Engineer: What surface does this minibinder cover on its target, a bacterial gluconate 2-dehydrogenase subunit 3 family protein?

The target is: MNATGSRPDQPNGTVLTADELSLLRSVQDRLVPGDGQMPPAHATGAANAVDTYLAERTELRAPILGVLRAITIATAVHDPAHAGFAHLGGDVQDEILHKVEASEPEWFDCLLVQTYTGYYTDPSVQAVIGVPSPLQPAGYASMMQPTFDERRLDRVRATARPWRET

The starting binder is: SSIAERYKVRVYLEYLDDGDIIRMTIKIKKKDDDDEDEDDDDFDWENARTIRITIKILPGSGYYLQQAEEDGKVTYFYSKAAQ

Predicted complex (target, then binder):
């Protein structure tokens, strides 16, 4: 019997198996461990977000499945009891991830980017960094950054809104 | 050291259209030995790995419409507001 949305450990995702999702969550905890203010990745929807991206963007499947397989292979070197990556100590988990980063840098970069995308689109993370809730006013100022480029947004708005004018 | 500490991340928020549109820019930079000894403001953040997330707040719905973009490839989705 499958429950929607509220189960802590889904059996399978759309693309990833239950085992692959479980591994991904453990890996994401090392990539984004959080701090006293920011939640750790496992407390967010970051792993499920990646599964959703794999369903939508099939070109991501090879690098993400590839990096998960590389982590599984590297784990076996450190895991004579076959307990799995999540069971290993955090220092050993990090050693494995450093090795995979070095040996499969392009796949690891893909994992990192999709992990951060899922993490920062999570509503609980957005609440911590100050994205206003649709149900409540947030009332805060943001820091304007010199690297922001508003031309993309302006072109979209300019075709639809003459209000900027005069 | 830990894998998480190999990466420096900056997140920028910009509020547009009276707060109905929010642009989030996530810049990710891999550290090396020289960078750990230098002022972070000296780094070339313009060329850092960049994820852009455009968020449109849907008033009264309890949802955001979000667009994530990296290297010109776009994913669209809805997110439920946190409770």
């Amino acid at each position: 019997m499958n429950a929607t949305g509220s189960r802590p450990d889904q059996p399978n995702g759309t693309v990833l198996t239950a085992d692959e999702l479980s591994l991904l969550r453990s890996v994401q905890d090392r990539l984004v461990p959080g701090d006293g203010q920011m939640p750790p990745a496992h407390a967010t929807g970051a792993a499920n977000a990646v599964d959703t991206y794999l369903a939508e963007r099939t070109e991501l499947r090879a690098p993400i499945l590839g990096v998960l397989r590389a982590i599984t292979i590297a784990t076996a070197v450190h895991d004579p009891a076959h307990a799995g990556f999540a069971h290993l100590g955090g220092d050993v988990q990090d050693e494995i991830l450093h090795k995979v980063e070095a040996s499969e840098p392009e796949w690891f970069d893909c994992l990192l980017v999709q992990t951060y995308t899922g993490y920062y689109t999570d509503p609980s993370v957005q609440a911590v960094i100050g994205v206003p809730s649709p149900l409540q006013p947030a009332g805060y100022a943001s820091m304007m950054q010199p690297t922001f480029d508003e031309r993309r947004l302006d072109r979209v708005r300019a075709t639809a809104r003459p209000w900027r004018e005069t | 050291s830990s894998i998480a500490e190999r990466y420096k991340v900056r997140v920028y928020l910009e509020y547009l259209d009276d707060g109905d549109i929010i642009r989030m820019t996530i810049k990710i930079k891999k550290k090396d030995d020289d960078d750990e000894d230098e002022d972070d403001d000296d780094f070339d953040w313009e060329n850092a790995r960049t994820i852009r997330i455009t968020i449109k707040i849907l008033p009264g719905s309890g949802y955001y419409l979000q667009q994530a973009e990296e290297d010109g490839k776009v994913t669209y989705f809805y997110s439920k507001a946190a409770q």

Analyst: It covers a mostly helical face, hydrophobic in the middle and charged at the edges, using five strands and an N-terminal loop. All structures and outcomes here are computed, not measured, and real binding may differ.

Engineer: How does the first trial, I3S+Y7H+K30R, fare?

Analyst: Binder Ile3 sits among target Arg30, Leu31, Asp94, Leu97, His98 and Phe108. Binder Tyr7 meets target Glu101, Phe108 and Leu112, and Lys30 pairs with that glutamate. Predicted affinity is about unchanged, so the start remains the baseline, the design each trial builds on. Ser3 hydrogen-bonds to target Asp94, while His7 and Arg30 hold Glu101, perhaps offsetting the lost packing.

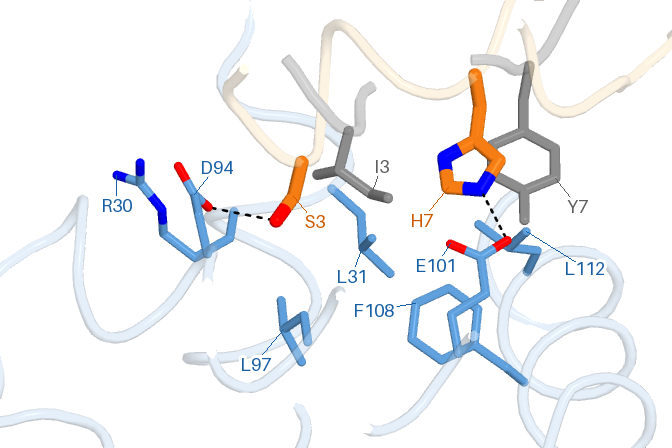
I3S+Y7H near target Asp94, Glu101 and Phe108, with old side chains gray, new ones orange and target residues blue. Here and below, any dashes link polar atoms that lie close in one sampled model; a bond that most other predictions lack is treated as absent in the text.

Engineer: And I3D+R49K+E69Y?

Analyst: Ile3 occupies that same patch, Arg49 meets target Asp109 and Val113, and Glu69 has no lasting contact. Predicted affinity falls. Lys49 keeps both partners and Tyr69 stays free, but Asp3 leaves the patch. A carboxylate probably fits poorly among hydrophobic residues beside target Asp94.

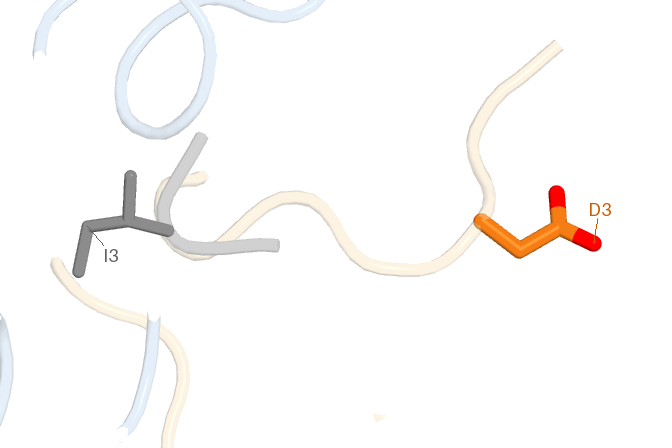
I3D, with the old binder overlaid on the new pose and no target residue near enough to draw.

Engineer: What about E5S+M24I+I26V?

Analyst: Glu5 is off the interface, Met24 lies against target Tyr120, Gln126 and Ile129, and Ile26 against Tyr120. This design is predicted to bind more tightly and becomes the baseline. Ile24 adds target Val131, Val26 keeps Tyr120 and Ser5 stays free. Beta-branched residues suit strands, so Ile24 may help, though its share isn't isolated.

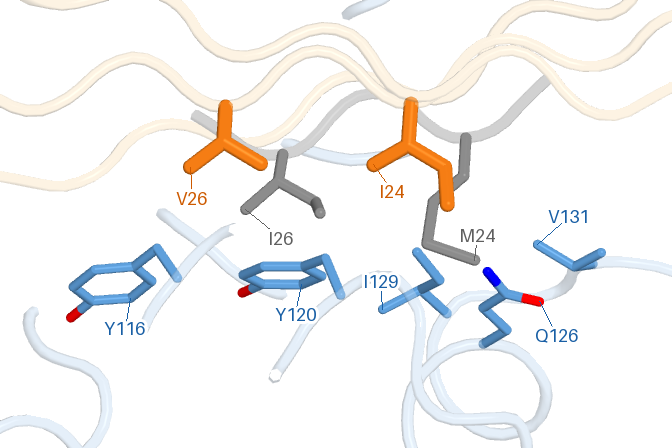
M24I+I26V with target Tyr116, Tyr120, Gln126, Ile129 and Val131.

Engineer: What does E36K+L58Y+Y76L do?

Analyst: Only Tyr76 touches the target, resting on its Tyr53 and Thr117 and hydrogen-bonding to its Gln114. Predicted affinity holds level, and the baseline stays. Leu76 merely grazes target Glu56, suggesting the tyrosine's contacts are dispensable.

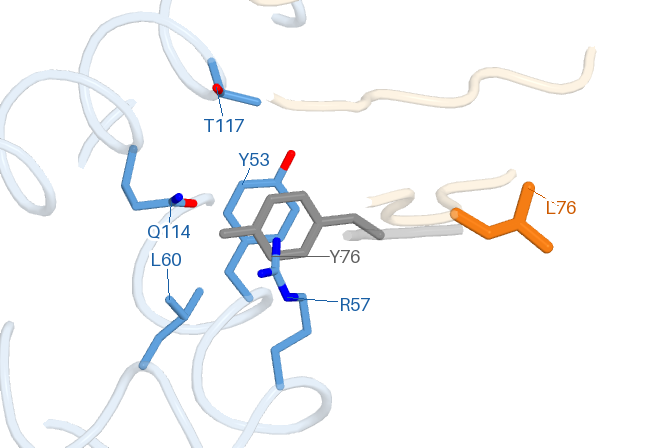
Y76L with target Tyr53, Arg57, Gln114 and Thr117.

Engineer: How about I3L+I24Y+E70K?

Analyst: Ile3 and Ile24 fill their patches, while Glu70 touches target Val113 and hydrogen-bonds to Gln114. Predicted affinity falls sharply. Leu3 loses target Arg30 and Phe108, Lys70 loses Gln114, and Tyr24 hydrogen-bonds to target Gln126 and the Tyr120 backbone. Bulk at 24 or charge reversal at 70 may outweigh those new bonds.

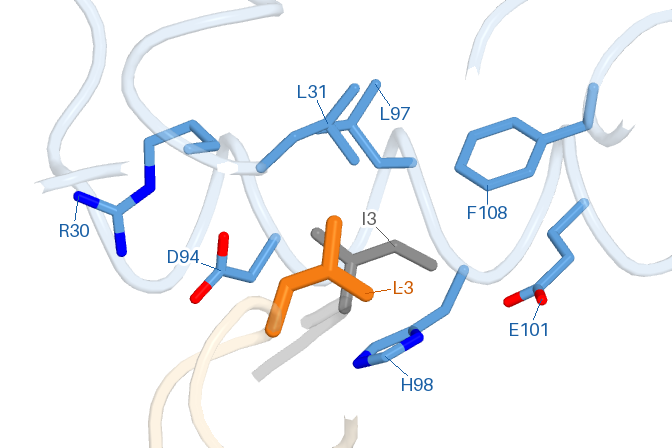
I3L among target Arg30, Leu31, Leu97, His98 and Phe108.

Engineer: And S2T+R6I+I55F?

Analyst: Ser2 brushes target Asp94 and His98, Arg6 meets target His98 and pairs with Glu101, and Ile55 rests on target Val131. The set is expected to hurt. Thr2 changes little, Ile6 keeps both neighbors without the salt bridge, and Phe55 moves to target Gln126. The missing charge or the larger ring could be responsible.

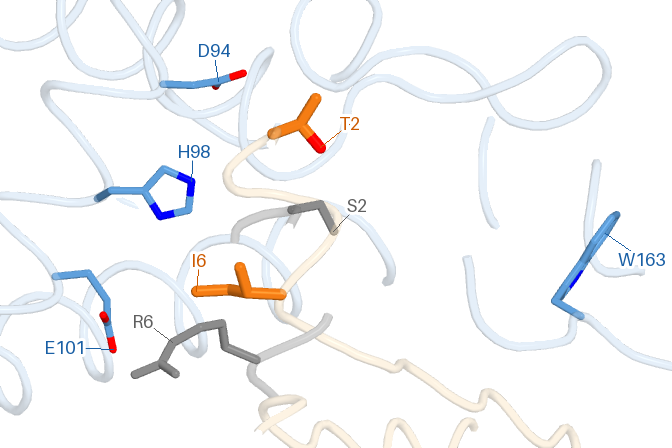
R6I+S2T with target Asp94, His98, Glu101 and Trp163.

Engineer: What comes of I22F+G60A+A82F?

Analyst: Ile22 lies on target Val131 and Pro132, and the other two are free. Predicted binding barely moves, so none is kept. Phe22 retains both partners and Phe82 reaches target Pro137. This edge seems to accept a ring without rewarding it.

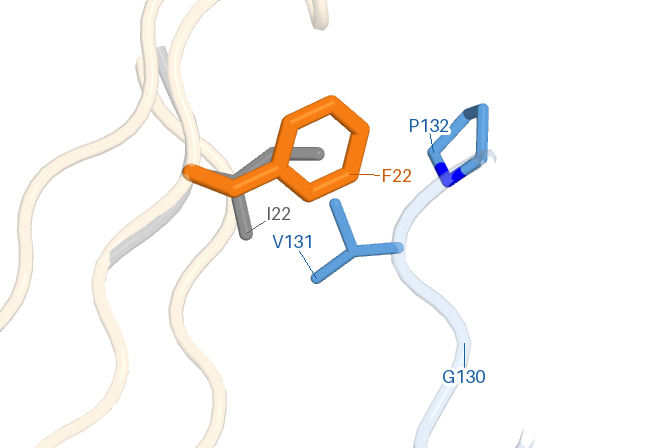
I22F by target Gly130, Val131 and Pro132, with the old binder overlaid on the new pose.

Engineer: What about R10K+I51Y+E70Y?

Analyst: Arg10 is free, Ile51 spans target Val113, Tyr116 and Thr117, and Glu70 meets target Val113 and Gln114. The design is predicted to bind far more weakly. Tyr51 loses Thr117 and Tyr70 loses Gln114. Both rings sit against Val113 and may crowd that target helix.

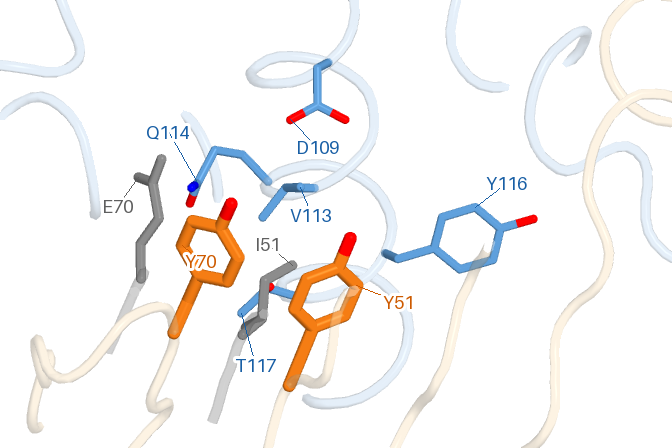
I51Y+E70Y with target Val113, Gln114, Tyr116 and Thr117.

Engineer: And I24D+Y63S+Q83K?

Analyst: Ile24 contacts target Tyr120, Gln126, Ile129 and Val131, Tyr63 is free, and Gln83 skims target Leu135. Predicted affinity falls steeply. The binder adopts a different pose, with Asp24 and Lys83 out of contact and Ser63 grazing target Val113 and Thr117. The cost of burying a charge at 24 is a likely cause.

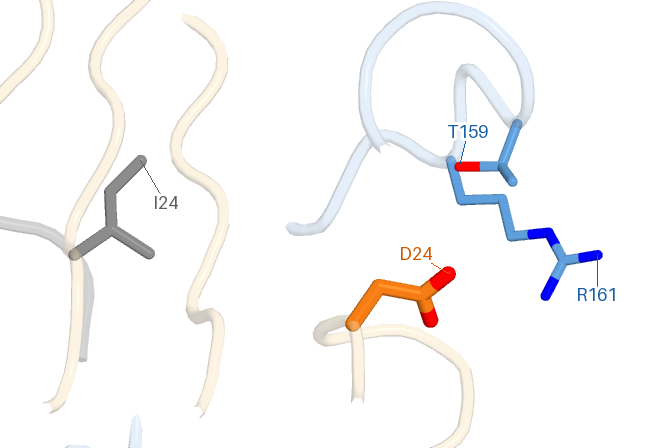
I24D near target Thr159 and Arg161, with the old binder overlaid on the new pose.

Engineer: How does R10H+I28R+T75V do?

Analyst: Arg10 has no partner, Ile28 touches target Leu112 and Tyr116, and Thr75 touches target Arg57. Predicted affinity is similar, leaving the baseline in place. His10 brushes target Arg164 and Val75 keeps Arg57. Arg28 retains both neighbors and pairs with target Asp109, its long aliphatic stem probably standing in for isoleucine.

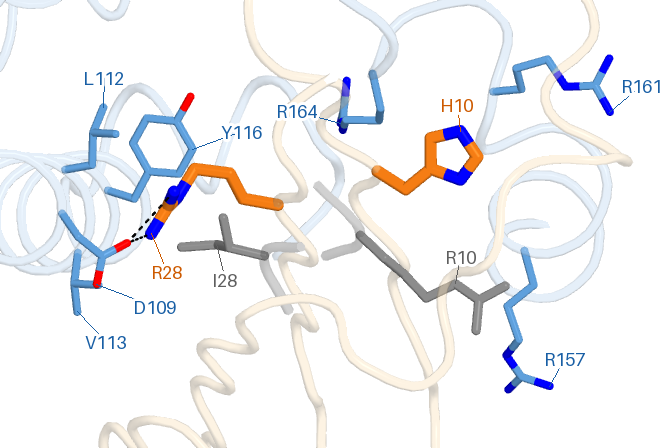
I28R+R10H with target Asp109, Leu112, Tyr116 and Arg164.

Engineer: What about V26N+E36N+I51N?

Analyst: Val26 rests on target Tyr120, Glu36 is free, and Ile51 covers target Val113, Tyr116 and Thr117. These substitutions are expected to hurt. Asn26 still meets Tyr120, but Asn51 has only a hydrogen bond to Thr117. Polar amides probably cover this hydrophobic stretch poorly.

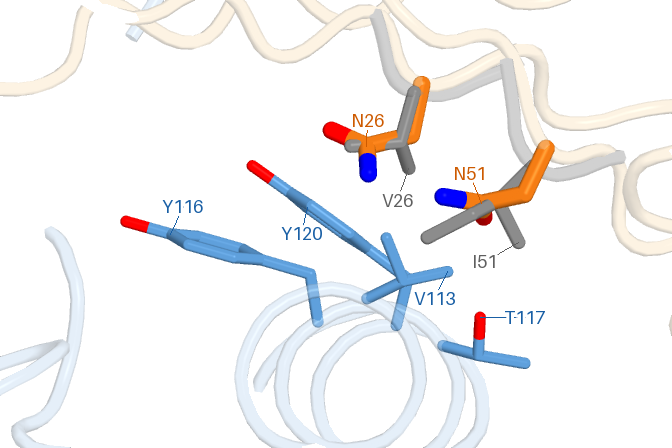
I51N+V26N by target Val113, Tyr116, Thr117 and Tyr120, with the old binder overlaid on the new pose.

Engineer: And S1Q+A4Y+I53S?

Analyst: Ser1's backbone bonds to target His98, Ala4 touches target Pro33, and Ile53 lies on target Tyr120 and Thr121. Weaker binding is predicted. Gln1 keeps the bond and Tyr4 adds target Leu31, but Ser53 only skims target Thr121 and Gln126. Lost packing at 53 is the likeliest explanation.

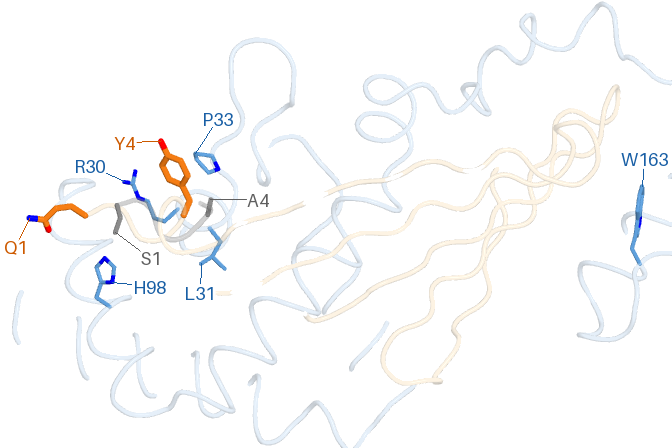
A4Y+S1Q with target Arg30, Leu31, Pro33 and His98.

Engineer: What does Y12R+E38L+A82K do?

Analyst: None of these positions holds the target steadily. Predicted affinity is essentially the same, and the baseline stands. The new side chains find no partners either, which probably explains it.

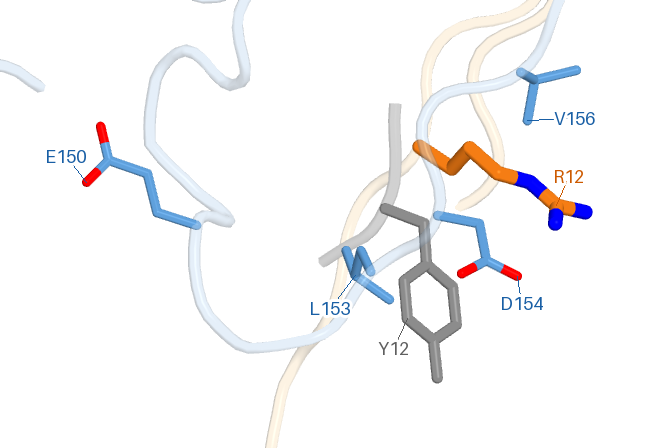
Y12R with target Glu150, Leu153, Asp154 and Val156.

Engineer: How about I57Y+Y76F+K80Y?

Analyst: Ile57 grazes target Pro132, Tyr76 meets target Tyr53, Gln114 and Thr117, and Lys80 bonds to the backbone of target Thr121. Little change in affinity is expected, so nothing carries forward. Tyr57 bonds to Pro132's backbone and touches target Pro134, Phe76 moves to target Gln145 and Thr147, and Tyr80 brushes target Gln136. Gains and losses may cancel.

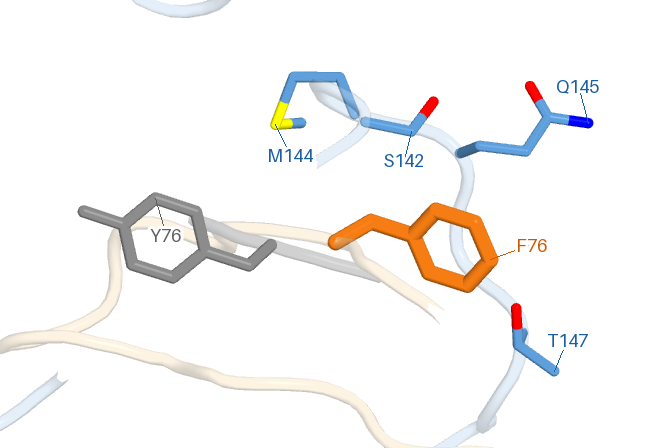
Y76F near target Met144, Gln145 and Thr147, with the old binder overlaid on the new pose.

Engineer: And I53L+Y76W+F77W?

Analyst: Ile53 covers target Tyr120 and Thr121, Tyr76 has the partners just named, and Phe77 is free in this baseline. Predicted affinity stays level, as does the baseline. Leu53 preserves both contacts, Trp76 keeps target Tyr53 and Thr117 and adds Asn2, and Trp77 stays free. Unlike serine, leucine seems an adequate replacement at 53.

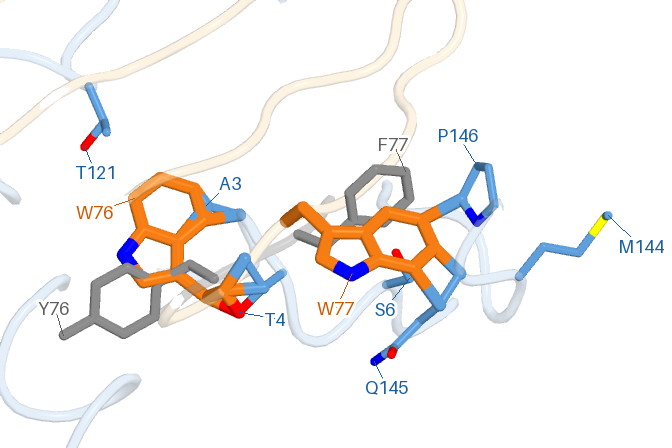
Y76W+F77W near target Thr121, Met144 and Gln145, with the old binder overlaid on the new pose.

Engineer: What comes of E38I+R49G+I55D?

Analyst: Glu38 is free, Arg49 meets target Asp109 and Val113, and Ile55 touches target Val131. This is expected to hurt badly. No new residue holds the target, and binder Ile22, Ile24 and Ile53 lose some packing. Glycine and aspartate are poor strand formers, so the sheet may suffer too.

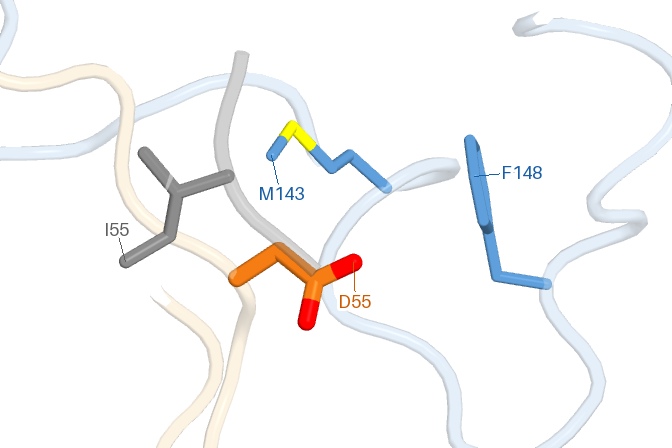
I55D near target Met143 and Phe148, with the old binder overlaid on the new pose.

Engineer: What about K31R+E70I+Y78R?

Analyst: Lys31 is free, Glu70 meets target Val113 and Gln114, and Tyr78 rests on target Thr121. Predicted affinity rises, making this the baseline. Arg31 stays free, Ile70 keeps Val113 without the Gln114 bond, and Arg78 forms a salt bridge with target Glu56. Binder Thr75's backbone also bonds to target Arg57. The charge pair and a compact hydrophobic neighbor for Val113 may both contribute.

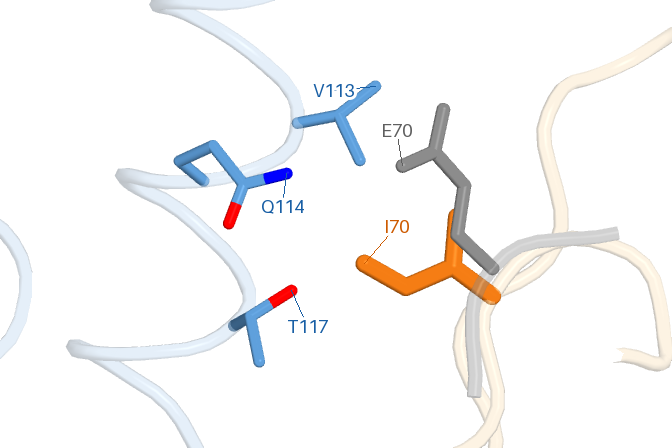
E70I with target Val113, Gln114 and Thr117.

Engineer: And R49N+I57P+R78N?

Analyst: Arg49 and Arg78 pair with target Asp109 and Glu56 respectively, while Ile57 is now free. The design is predicted to bind more weakly. Asn49 hydrogen-bonds to Asp109 and still touches target Val113, and Asn78 scarcely reaches Glu56. Losing both salt bridges is a plausible cause, though Pro57 could also disturb its strand.

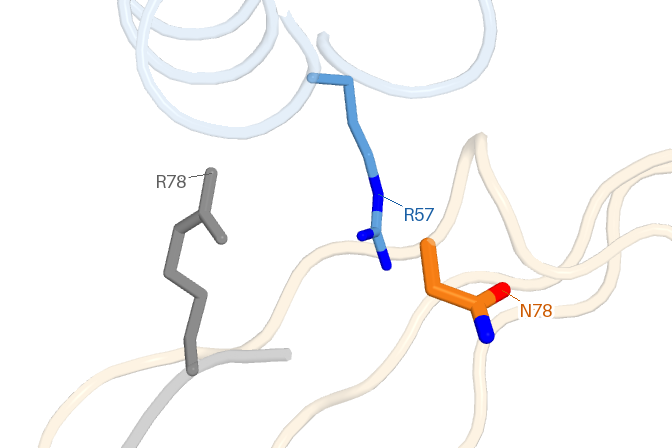
R78N near target Arg57, with the old binder overlaid on the new pose.

Engineer: Which design comes out best overall?

Analyst: The one carrying E5S+M24I+I26V and K31R+E70I+Y78R, which is predicted to bind more tightly than the start.

Its sequence is: SSIASRYKVRVYLEYLDDGDIIRITVKIKKRDDDDEDEDDDDFDWENARTIRITIKILPGSGYYLQQAEIDGKVTYFRSKAAQ

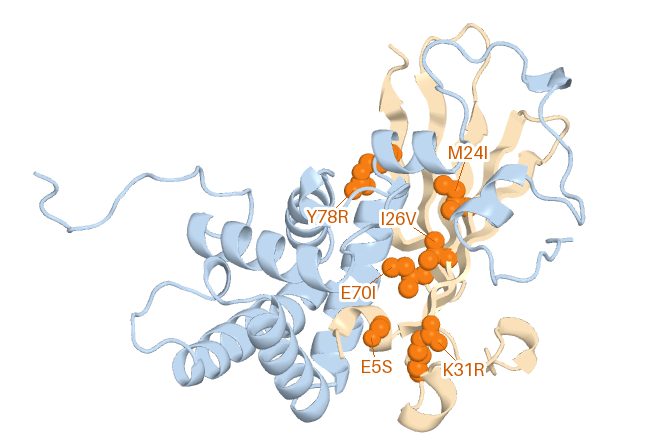
The final complex, with the target pale blue, the binder pale orange and the substituted side chains as orange spheres.

Engineer: So what does this target want from a binder?

Analyst: The predictions favor compact hydrophobic side chains across the sheet: binder Ile24 on target Ile129 and Val131, binder Val26 and Ile53 on target Tyr120, and binder Ile51 and Ile70 on target Val113. At the rim they favor positive charges facing the target's acids, with binder Arg49 at Asp109, Arg78 at Glu56 and Lys30 at Glu101. Binder Ile3 and Tyr7 cover a neighboring patch, where polar contacts can apparently substitute, and positions 22, 28 and 76 tolerate the changes tried.

Because the substitutions come in groups, single-position lessons are inferences. The predictions argue against aspartate at binder positions 3, 24 or 55, aromatic rings at 24, 51, 55 or 70, small polar residues at 51 or 53, and giving up the arginines at 49 and 78.